The target was 4a-hydroxytetrahydrobiopterin dehydratase from Tautonia, an enzyme of pterin cofactor recycling. Its binding site combined a helix bearing exposed hydrophobic side chains with a neighbouring beta strand whose backbone was available for hydrogen bonding.

Target sequence: MAKLRDDEIQARLASIRGWEHLGDMLVRTWQFASARRALEFVVQARGVSDRIGHYPEVVLGFRTVRIELNSRADGGLTEKDFELAAELNALPDDR

Starting minibinder, 65 residues: MPDEDTFYIRFEFLPDAKPFAEYILDEFIRLLKDRGLSFKPDIKRVITKDGRYRIYLYFKSLEED

Computed backbone of the complex, before any changes:
Amino acid sequence: MAKLRDDEIQARLASIRGWEHLGDMLVRTWQFASARRALEFVVQARGVSDRIGHYPEVVLGFRTVRIELNSRADGGLTEKDFELAAELNALPDDR
Amino acid sequence: MPDEDTFYIRFEFLPDAKPFAEYILDEFIRLLKDRGLSFKPDIKRVITKDGRYRIYLYFKSLEED
């Protein structure tokens, strides 16, 4: 998978609302009404990751989920990171 | 620690929240089982210098078997 240049990354950020480009990662944090809802979101995110075959770092806090995407084997961000971000945005948002 | 390409989840908790952290881990494992997901991670528990409690769950990508 080819590492994206900065201009390619900027162009693709418009397709994934709510995500930030921080360093060599894409980052988004979700807030939930309960710890249970945050856990359920992580289970759903695992299912998306399994389907796509690309996996994020997931940080579960109290009622929050922070997801960090990169393709370390490729030295930065790739198309798969943006594909996964878009699929995570499509998950039910009933926080 | 598994290699850096291993999928992992990090639970991060405030100081003195170990009982709550362990409750959350147990609930997560139960939710995975309820969804029929096969799940055998390596689990590492760490107390940071400033007293935060962290639980790392490391998964291999094993869905082809």
């Amino acid at each position: 998978m080819a590492k994206l240049r900065d201009d390619e990354i900027q162009a693709r950020l418009a397709s994934i609302r709510g995500w930030e480009h921080l360093g060599d990662m894409l980052v988004r944090t979700w807030q939930f009404a309960s710890a249970r809802r945050a856990l359920e979101f992580v289970v759903q995110a695992r299912g998306v990751s399994d389907r796509i075959g690309h996996y994020p770092e997931v940080v579960l806090g109290f009622r929050t989920v922070r997801i960090e995407l990169n393709s370390r084997a490729d030295g930065g961000l790739t198309e798969k990171d943006f594909e996964l971000a878009a699929e995570l945005n499509a998950l039910p948002d009933d926080r | 620690m598994p290699d850096e390409d291993t999928f992992y989840i990090r639970f991060e908790f405030l100081p003195d929240a170990k009982p709550f952290a362990e409750y959350i881990l147990d609930e997560f494992i139960r939710l995975l089982k309820d969804r029929g997901l096969s799940f055998k991670p390596d689990i590492k528990r760490v107390i940071t210098k400033d007293g935060r409690y962290r639980i790392y769950l490391y998964f291999k990508s094993l869905e082809e078997d």

All structures and changes in binding described here were computed, not measured.

In the starting model, the binder's first strand paired with the target's strand through backbone hydrogen bonds to Val58 and Leu60. The binder's first helix lay against target Leu39, Val42 and Val43, a hydrophobic patch flanked by Arg36 and Arg46. This binder served as the initial working design, meaning the best so far, to which new mutations were applied.

The first design carried E12D, shortening a binder strand residue whose backbone hydrogen-bonded to target Leu60. With E12D in place, predicted binding was weaker than for the working design. The binder could no longer be placed reliably. Aspartate keeps the charge but generally favors strands less than glutamate, a possible cost in this particular sequence.

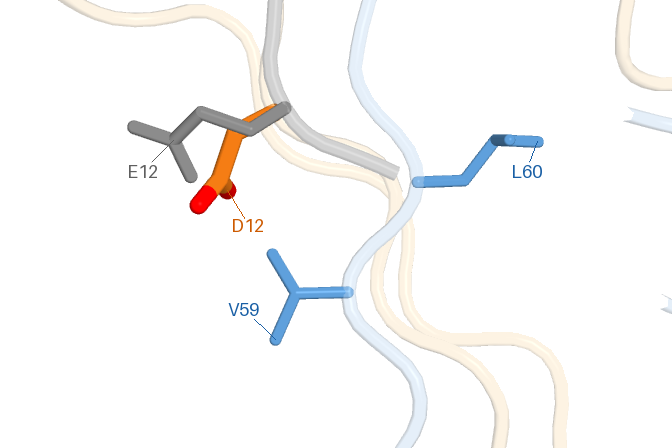
E12D is shown near target Val59 and Leu60, with the old side chain gray, the new one orange and target residues blue. Each close-up shows one of several predicted models, with close polar atoms joined by dashes; the description keeps to bonds found in a majority of the models.

L31D replaced a leucine on the binder's first helix that rested against target Leu39. After this mutation, the predicted affinity was far lower. No dependable binding arrangement emerged. Pressing a carboxylate against hydrophobic side chains strips away its water with little compensation, which probably explained the loss.

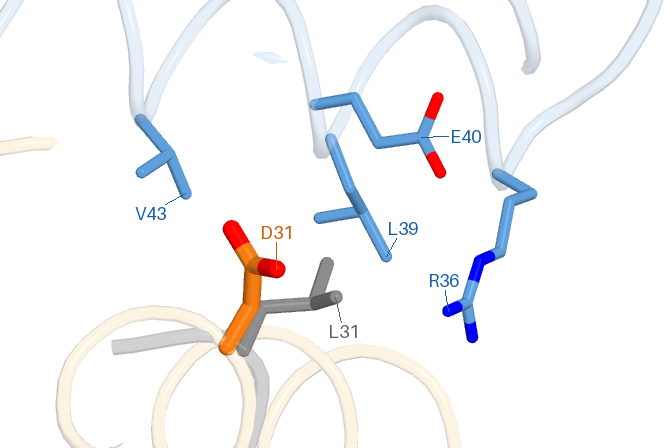
L31D is overlaid on the earlier design's pose, beside target Arg36, Leu39, Glu40 and Val43.

F11R exchanged a ring on the binder's first strand, in contact with target Leu60, for arginine. This design was predicted to bind far more loosely. Its position on the target was uncertain, but a flexible, charged side chain was presumably a poor cover for that leucine.

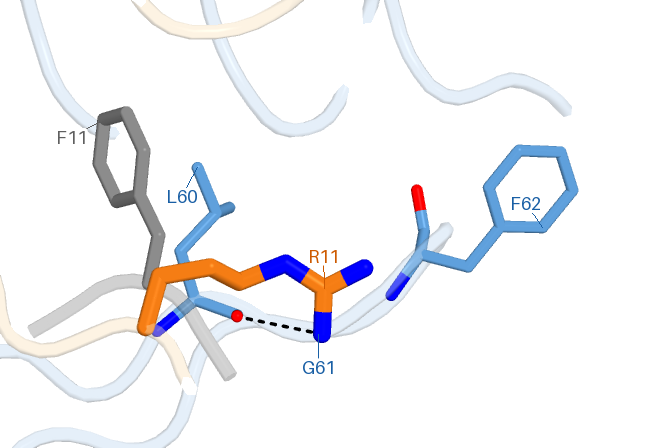
F11R appears with target Leu60, Gly61 and Phe62.

Next came S38M, at a binder loop residue with no persistent target contact. The mutation worsened modelled binding. Methionine found no lasting partner either, and binder Phe28 lost its contact with target Val43, suggesting that a loop change could disturb packing elsewhere.

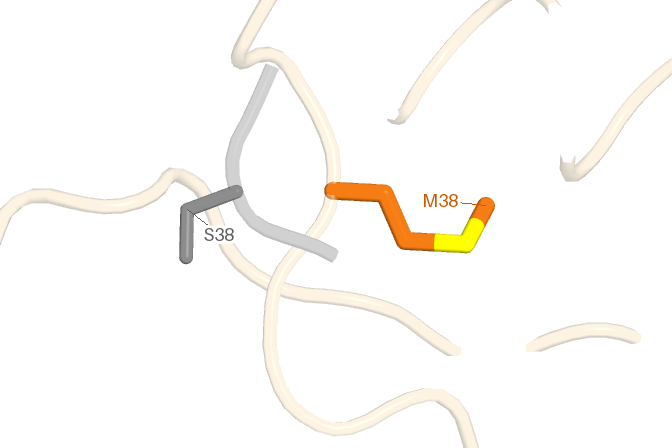
S38M is shown with the old binder overlaid on the new pose and no target residue close enough to draw.

The binder was then changed by D42E, lengthening a second-strand residue that had no regular contact with the target. What followed was a predicted impairment of binding. The model gave no trustworthy placement, and the contacts did not explain the result.

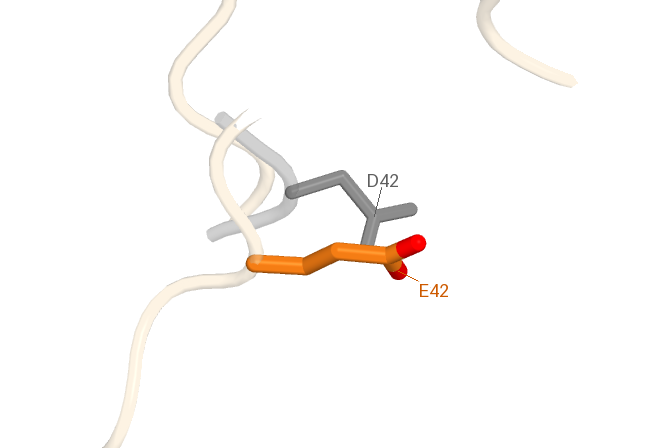
D42E is shown with no target residue near enough to include.

The next design combined I9V, R30E and L32Y. Binder Ile9 had touched target Val58, binder Arg30 sat near the like-charged target Arg36, and binder Leu32 met target Val43. With these in place, computed binding was weaker than for the working design, and the complex was poorly defined. Any relief of charge repulsion may have been outweighed by altered packing, but the effects could not be separated.

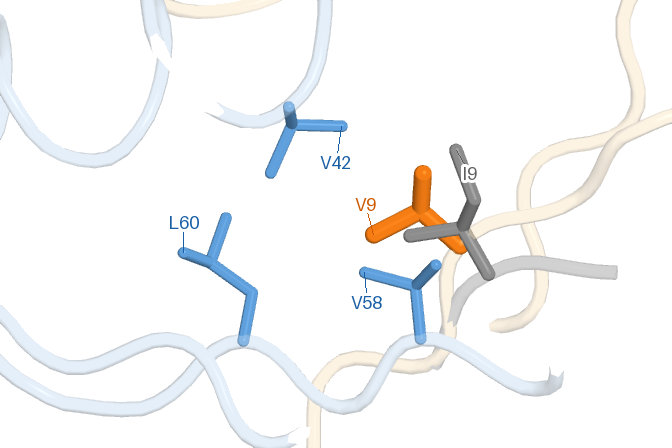
I9V appears with target Val42, Val58 and Leu60.

L31K put a positive charge where the binder's leucine had met target Leu39. After this mutation, the expected affinity was lower, with no reliable docking geometry. The penalty was smaller than with aspartate, perhaps because lysine's long hydrocarbon stem could partly stand in for leucine.

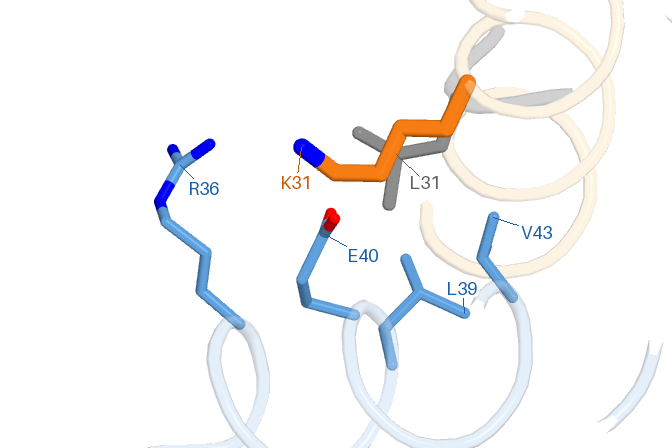
L31K is shown beside target Arg36, Leu39, Glu40 and Val43.

F7V, F20V and L31W came together. Binder Phe7 had nestled among target Arg46, Tyr55, Pro56 and Val58, while binder Phe20 and Leu31 touched target Phe62 and Leu39, respectively. This design was predicted to bind far more loosely, and its orientation was unresolved. Removing two rings may have left gaps while tryptophan crowded the helix, though no single mutation could be blamed.

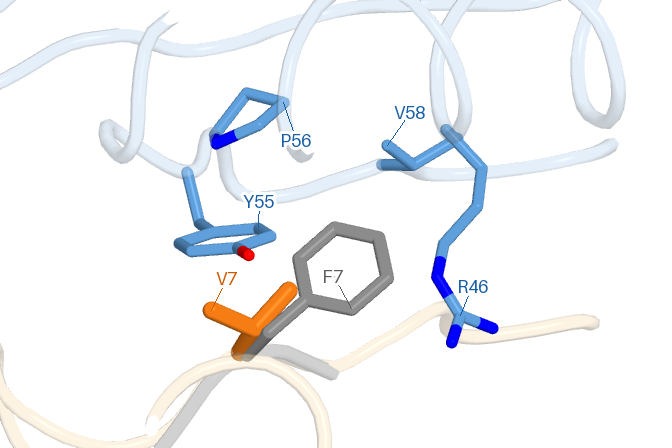
F7V is overlaid on the earlier design's pose, among target Arg46, Tyr55, Pro56 and Val58.

F28I altered a binder helix residue that spanned target Leu39, Val42 and Val43. The mutation worsened predicted binding and left the new contacts uncertain. Isoleucine is also hydrophobic, so shape was the likelier problem: it branches right beside the backbone, which limits how it can pack from a helix.

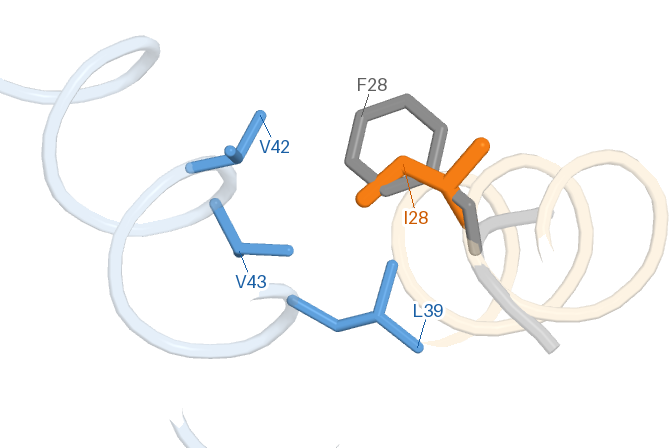
F28I appears with target Leu39, Val42 and Val43.

The binder was next changed by F7I, F28M and E63G. Its Phe7 had occupied the site around target Tyr55, its Phe28 covered the target's helical patch, and its Glu63 made no sustained contact. The predicted consequence was impaired binding, without a well-defined complex. Poorer packing at either aromatic position was plausible, but neither was isolated here.

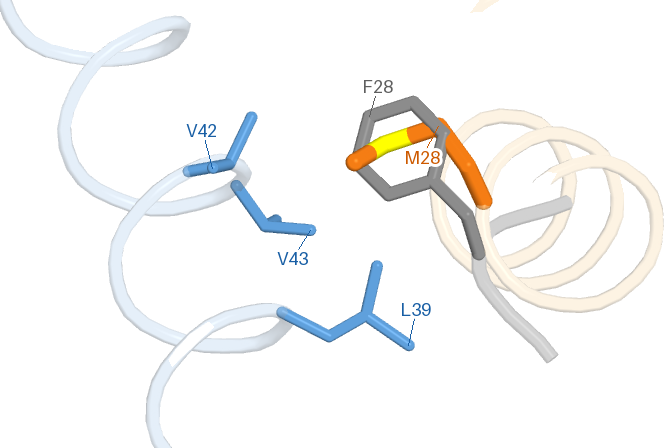
F28M is shown near target Leu39, Val42 and Val43.

L31Y introduced an aromatic ring at the binder position resting on target Leu39. With it in place, modelled binding was far weaker than for the working design, and no convincing placement was found. Taken with the charged substitutions, this suggested that the position needed a nonpolar side chain of moderate bulk.

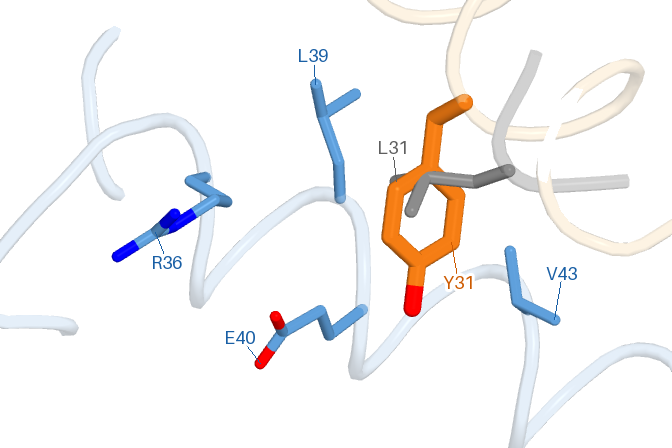
L31Y appears beside target Arg36, Leu39, Glu40 and Val43.

F28S, S61G and E63D changed the binder's ring over target Leu39, Val42 and Val43, plus two loop residues lacking stable target contacts. After these mutations, the computed affinity was lower. Binder Ser28 reached only target Leu39. Binder Phe7 picked up target Val42 and Ala45, and binder Ile9 shifted from target Val58 to Leu60. Serine probably left too much of the patch uncovered, although the loop mutations may have contributed. The starting binder remained the working design.

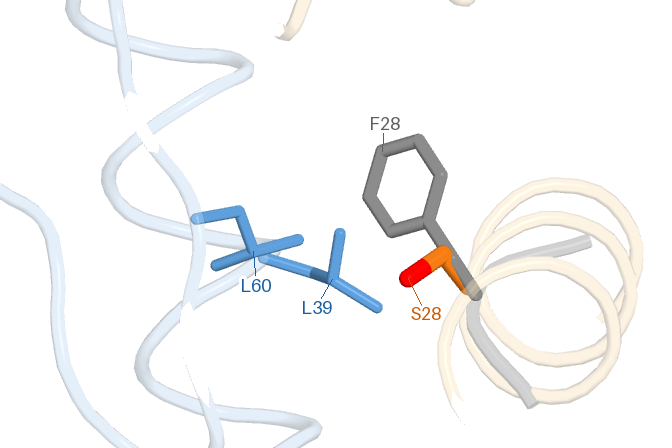
F28S is shown near target Leu39 and Leu60, with the old binder overlaid on the new pose.

I24L moved the branch point of a binder helix residue that only grazed target Ala35, Leu39 and Leu60. This design was predicted to bind more tightly and became the working design. Binder Leu24 settled against target Ala35, while binder Phe7 gained target Val42, Ala45 and Ser49. Leucine suits helices and carries its bulk farther out, which may have seated the binder better.

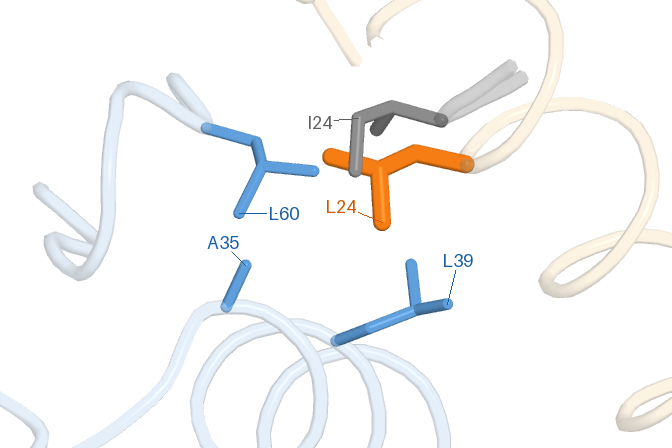
I24L appears with target Ala35, Leu39 and Leu60.

Next came F7E, F59L and L62E. Binder Phe7 now touched target Val42, Ala45, Arg46, Ser49, Tyr55, Pro56 and Val58; binder Phe59 leaned on target Arg46; and binder Leu62 had no consistent partner. The combination worsened predicted binding. Binder Glu7 retained only target Tyr55, whereas binder Leu59 still met target Arg46. Binder Tyr8 traded its backbone bond with target Val58 for a hydrogen bond to Glu57, binder Ile9 gained target Val42, and binder Ser38 lost a backbone bond to target Arg46. Losing the ring at position 7 seemed the likeliest cause, though it was not tested alone.

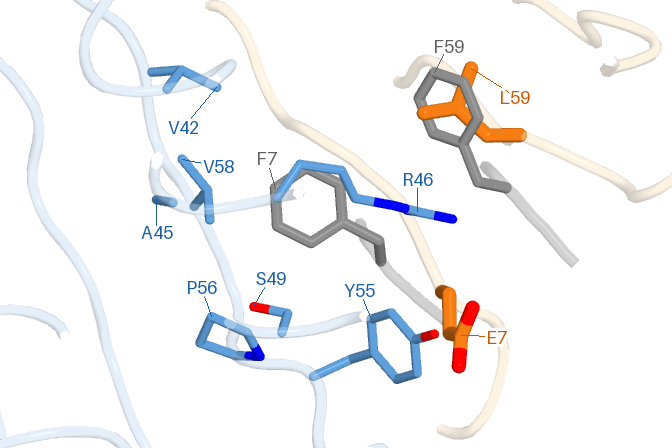
F7E and F59L are shown with target residues including Val42, Arg46, Tyr55 and Val58.

The binder was then changed by F28L, L31M and E63D. Its Phe28 had covered target Leu39, Val42 and Val43, its Leu31 touched target Leu39 and Val43, and its Glu63 had no lasting contact. What followed was a predicted enhancement of binding, and all three joined I24L in the working design. Binder Leu28 kept target Leu39 and Val42, while binder Met31 reached target Glu40 as well as Leu39 and Val43. Target Arg46 gained packing from binder Leu32 but lost its hydrogen bond to the backbone of binder Ser38. A smaller leucine beside a flexible methionine may have fitted the patch better, but the credit belonged to the set.

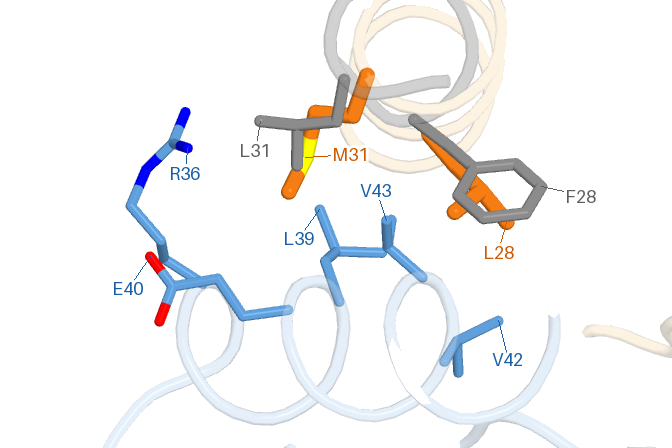
L31M and F28L appear with target Arg36, Leu39, Glu40, Val42 and Val43.

E12D was applied to this working design, in which binder Glu12 still shared a backbone hydrogen bond with target Leu60. With it in place, predicted binding was stronger, and the mutation was kept. Binder Asp12 preserved the bond, while binder Phe7 lost target Val42, Ala45 and Ser49, so the contacts did not explain the gain. The same mutation had hurt the starting binder's prediction, so its effect apparently depended on the surrounding sequence.

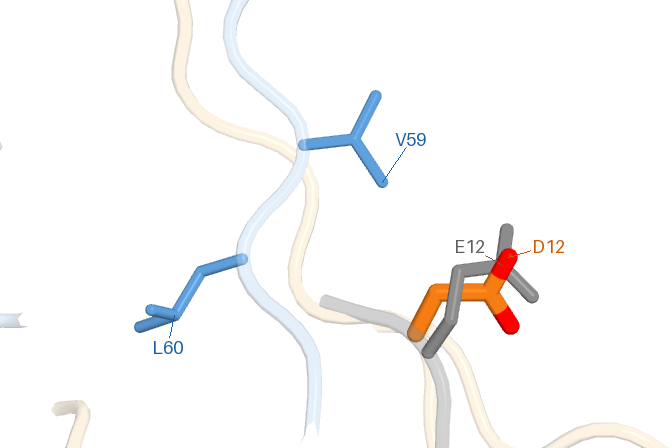
E12D is shown beside target Val59 and Leu60.

F13M, Y23D and L24F were made together. Binder Phe13 had lain against target Gly61 and Phe62, binder Tyr23 brushed target Arg36, and binder Leu24 contacted target Ala35 and Leu39. After these mutations, the predicted affinity was far lower. Binder Met13 only skimmed target Phe62 and binder Asp23 had no stable partner, although binder Phe24 additionally reached target Leu60, Gly61 and Phe62. The binder's Phe7 and Ile9 gained contacts too, but its Asp12 lost the backbone bond to target Leu60, and its Phe20 and Leu28 lost target Ala35 and Val42, respectively. The new ring may have wedged the surfaces apart, or the lost rings may have mattered more.

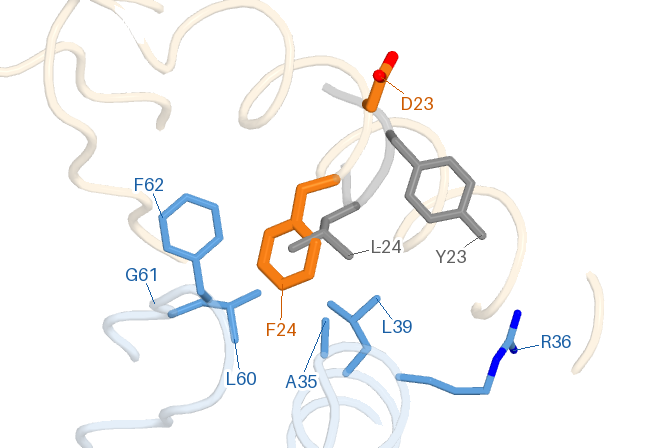
L24F and Y23D appear with target Ala35, Arg36, Leu39, Leu60, Gly61 and Phe62.

The best design overall carried E12D, I24L, F28L, L31M and E63D. It was predicted to bind far better than the starting binder, and its interface was modelled with confidence.

Final sequence: MPDEDTFYIRFDFLPDAKPFAEYLLDELIRMLKDRGLSFKPDIKRVITKDGRYRIYLYFKSLDED

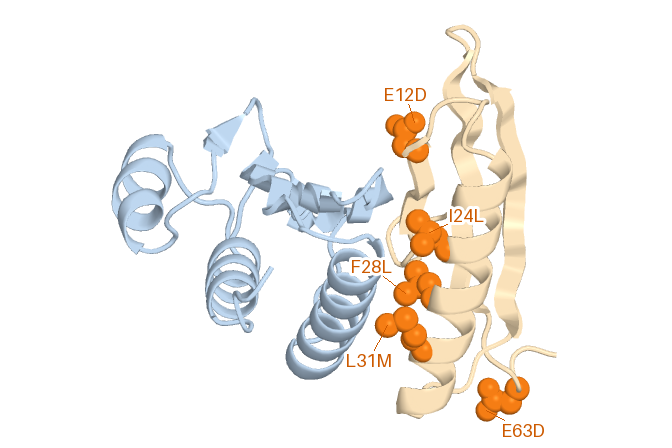
The final complex is shown with the target pale blue, the binder pale orange and side chains that differ from the start as orange spheres.

The predictions favored a binder that paired with the target's strand while covering the adjacent helix. Binder positions 10 and 12 supplied backbone hydrogen bonds to target Val58 and Leu60, with aspartate preferred at 12 only in the later sequence. Hydrophobic side chains surrounded this pairing: binder Phe7 near target Tyr55, binder Ile9 on target Val42 and Val58, binder Phe11 on target Leu60, and binder Phe13 and Phe20 on target Phe62. Polar contacts in the final model included a hydrogen bond from binder Tyr8 to target Glu57 and a salt bridge from binder Glu27 to target Arg36, though neither position was varied.

Against target Ala35, Leu39, Val42 and Val43, the predictions favored medium-sized, nonpolar side chains suited to a helix: leucine at binder positions 24, 28 and 32, and methionine at 31. They disfavored charge or a bulky ring at 31, arginine at 11 and isoleucine at 28, and they preferred leucine to isoleucine at 24. Evidence from combined mutations also argued, less firmly, against removing the binder's rings at 7, 13 and 20, placing serine at 28 or enlarging position 24.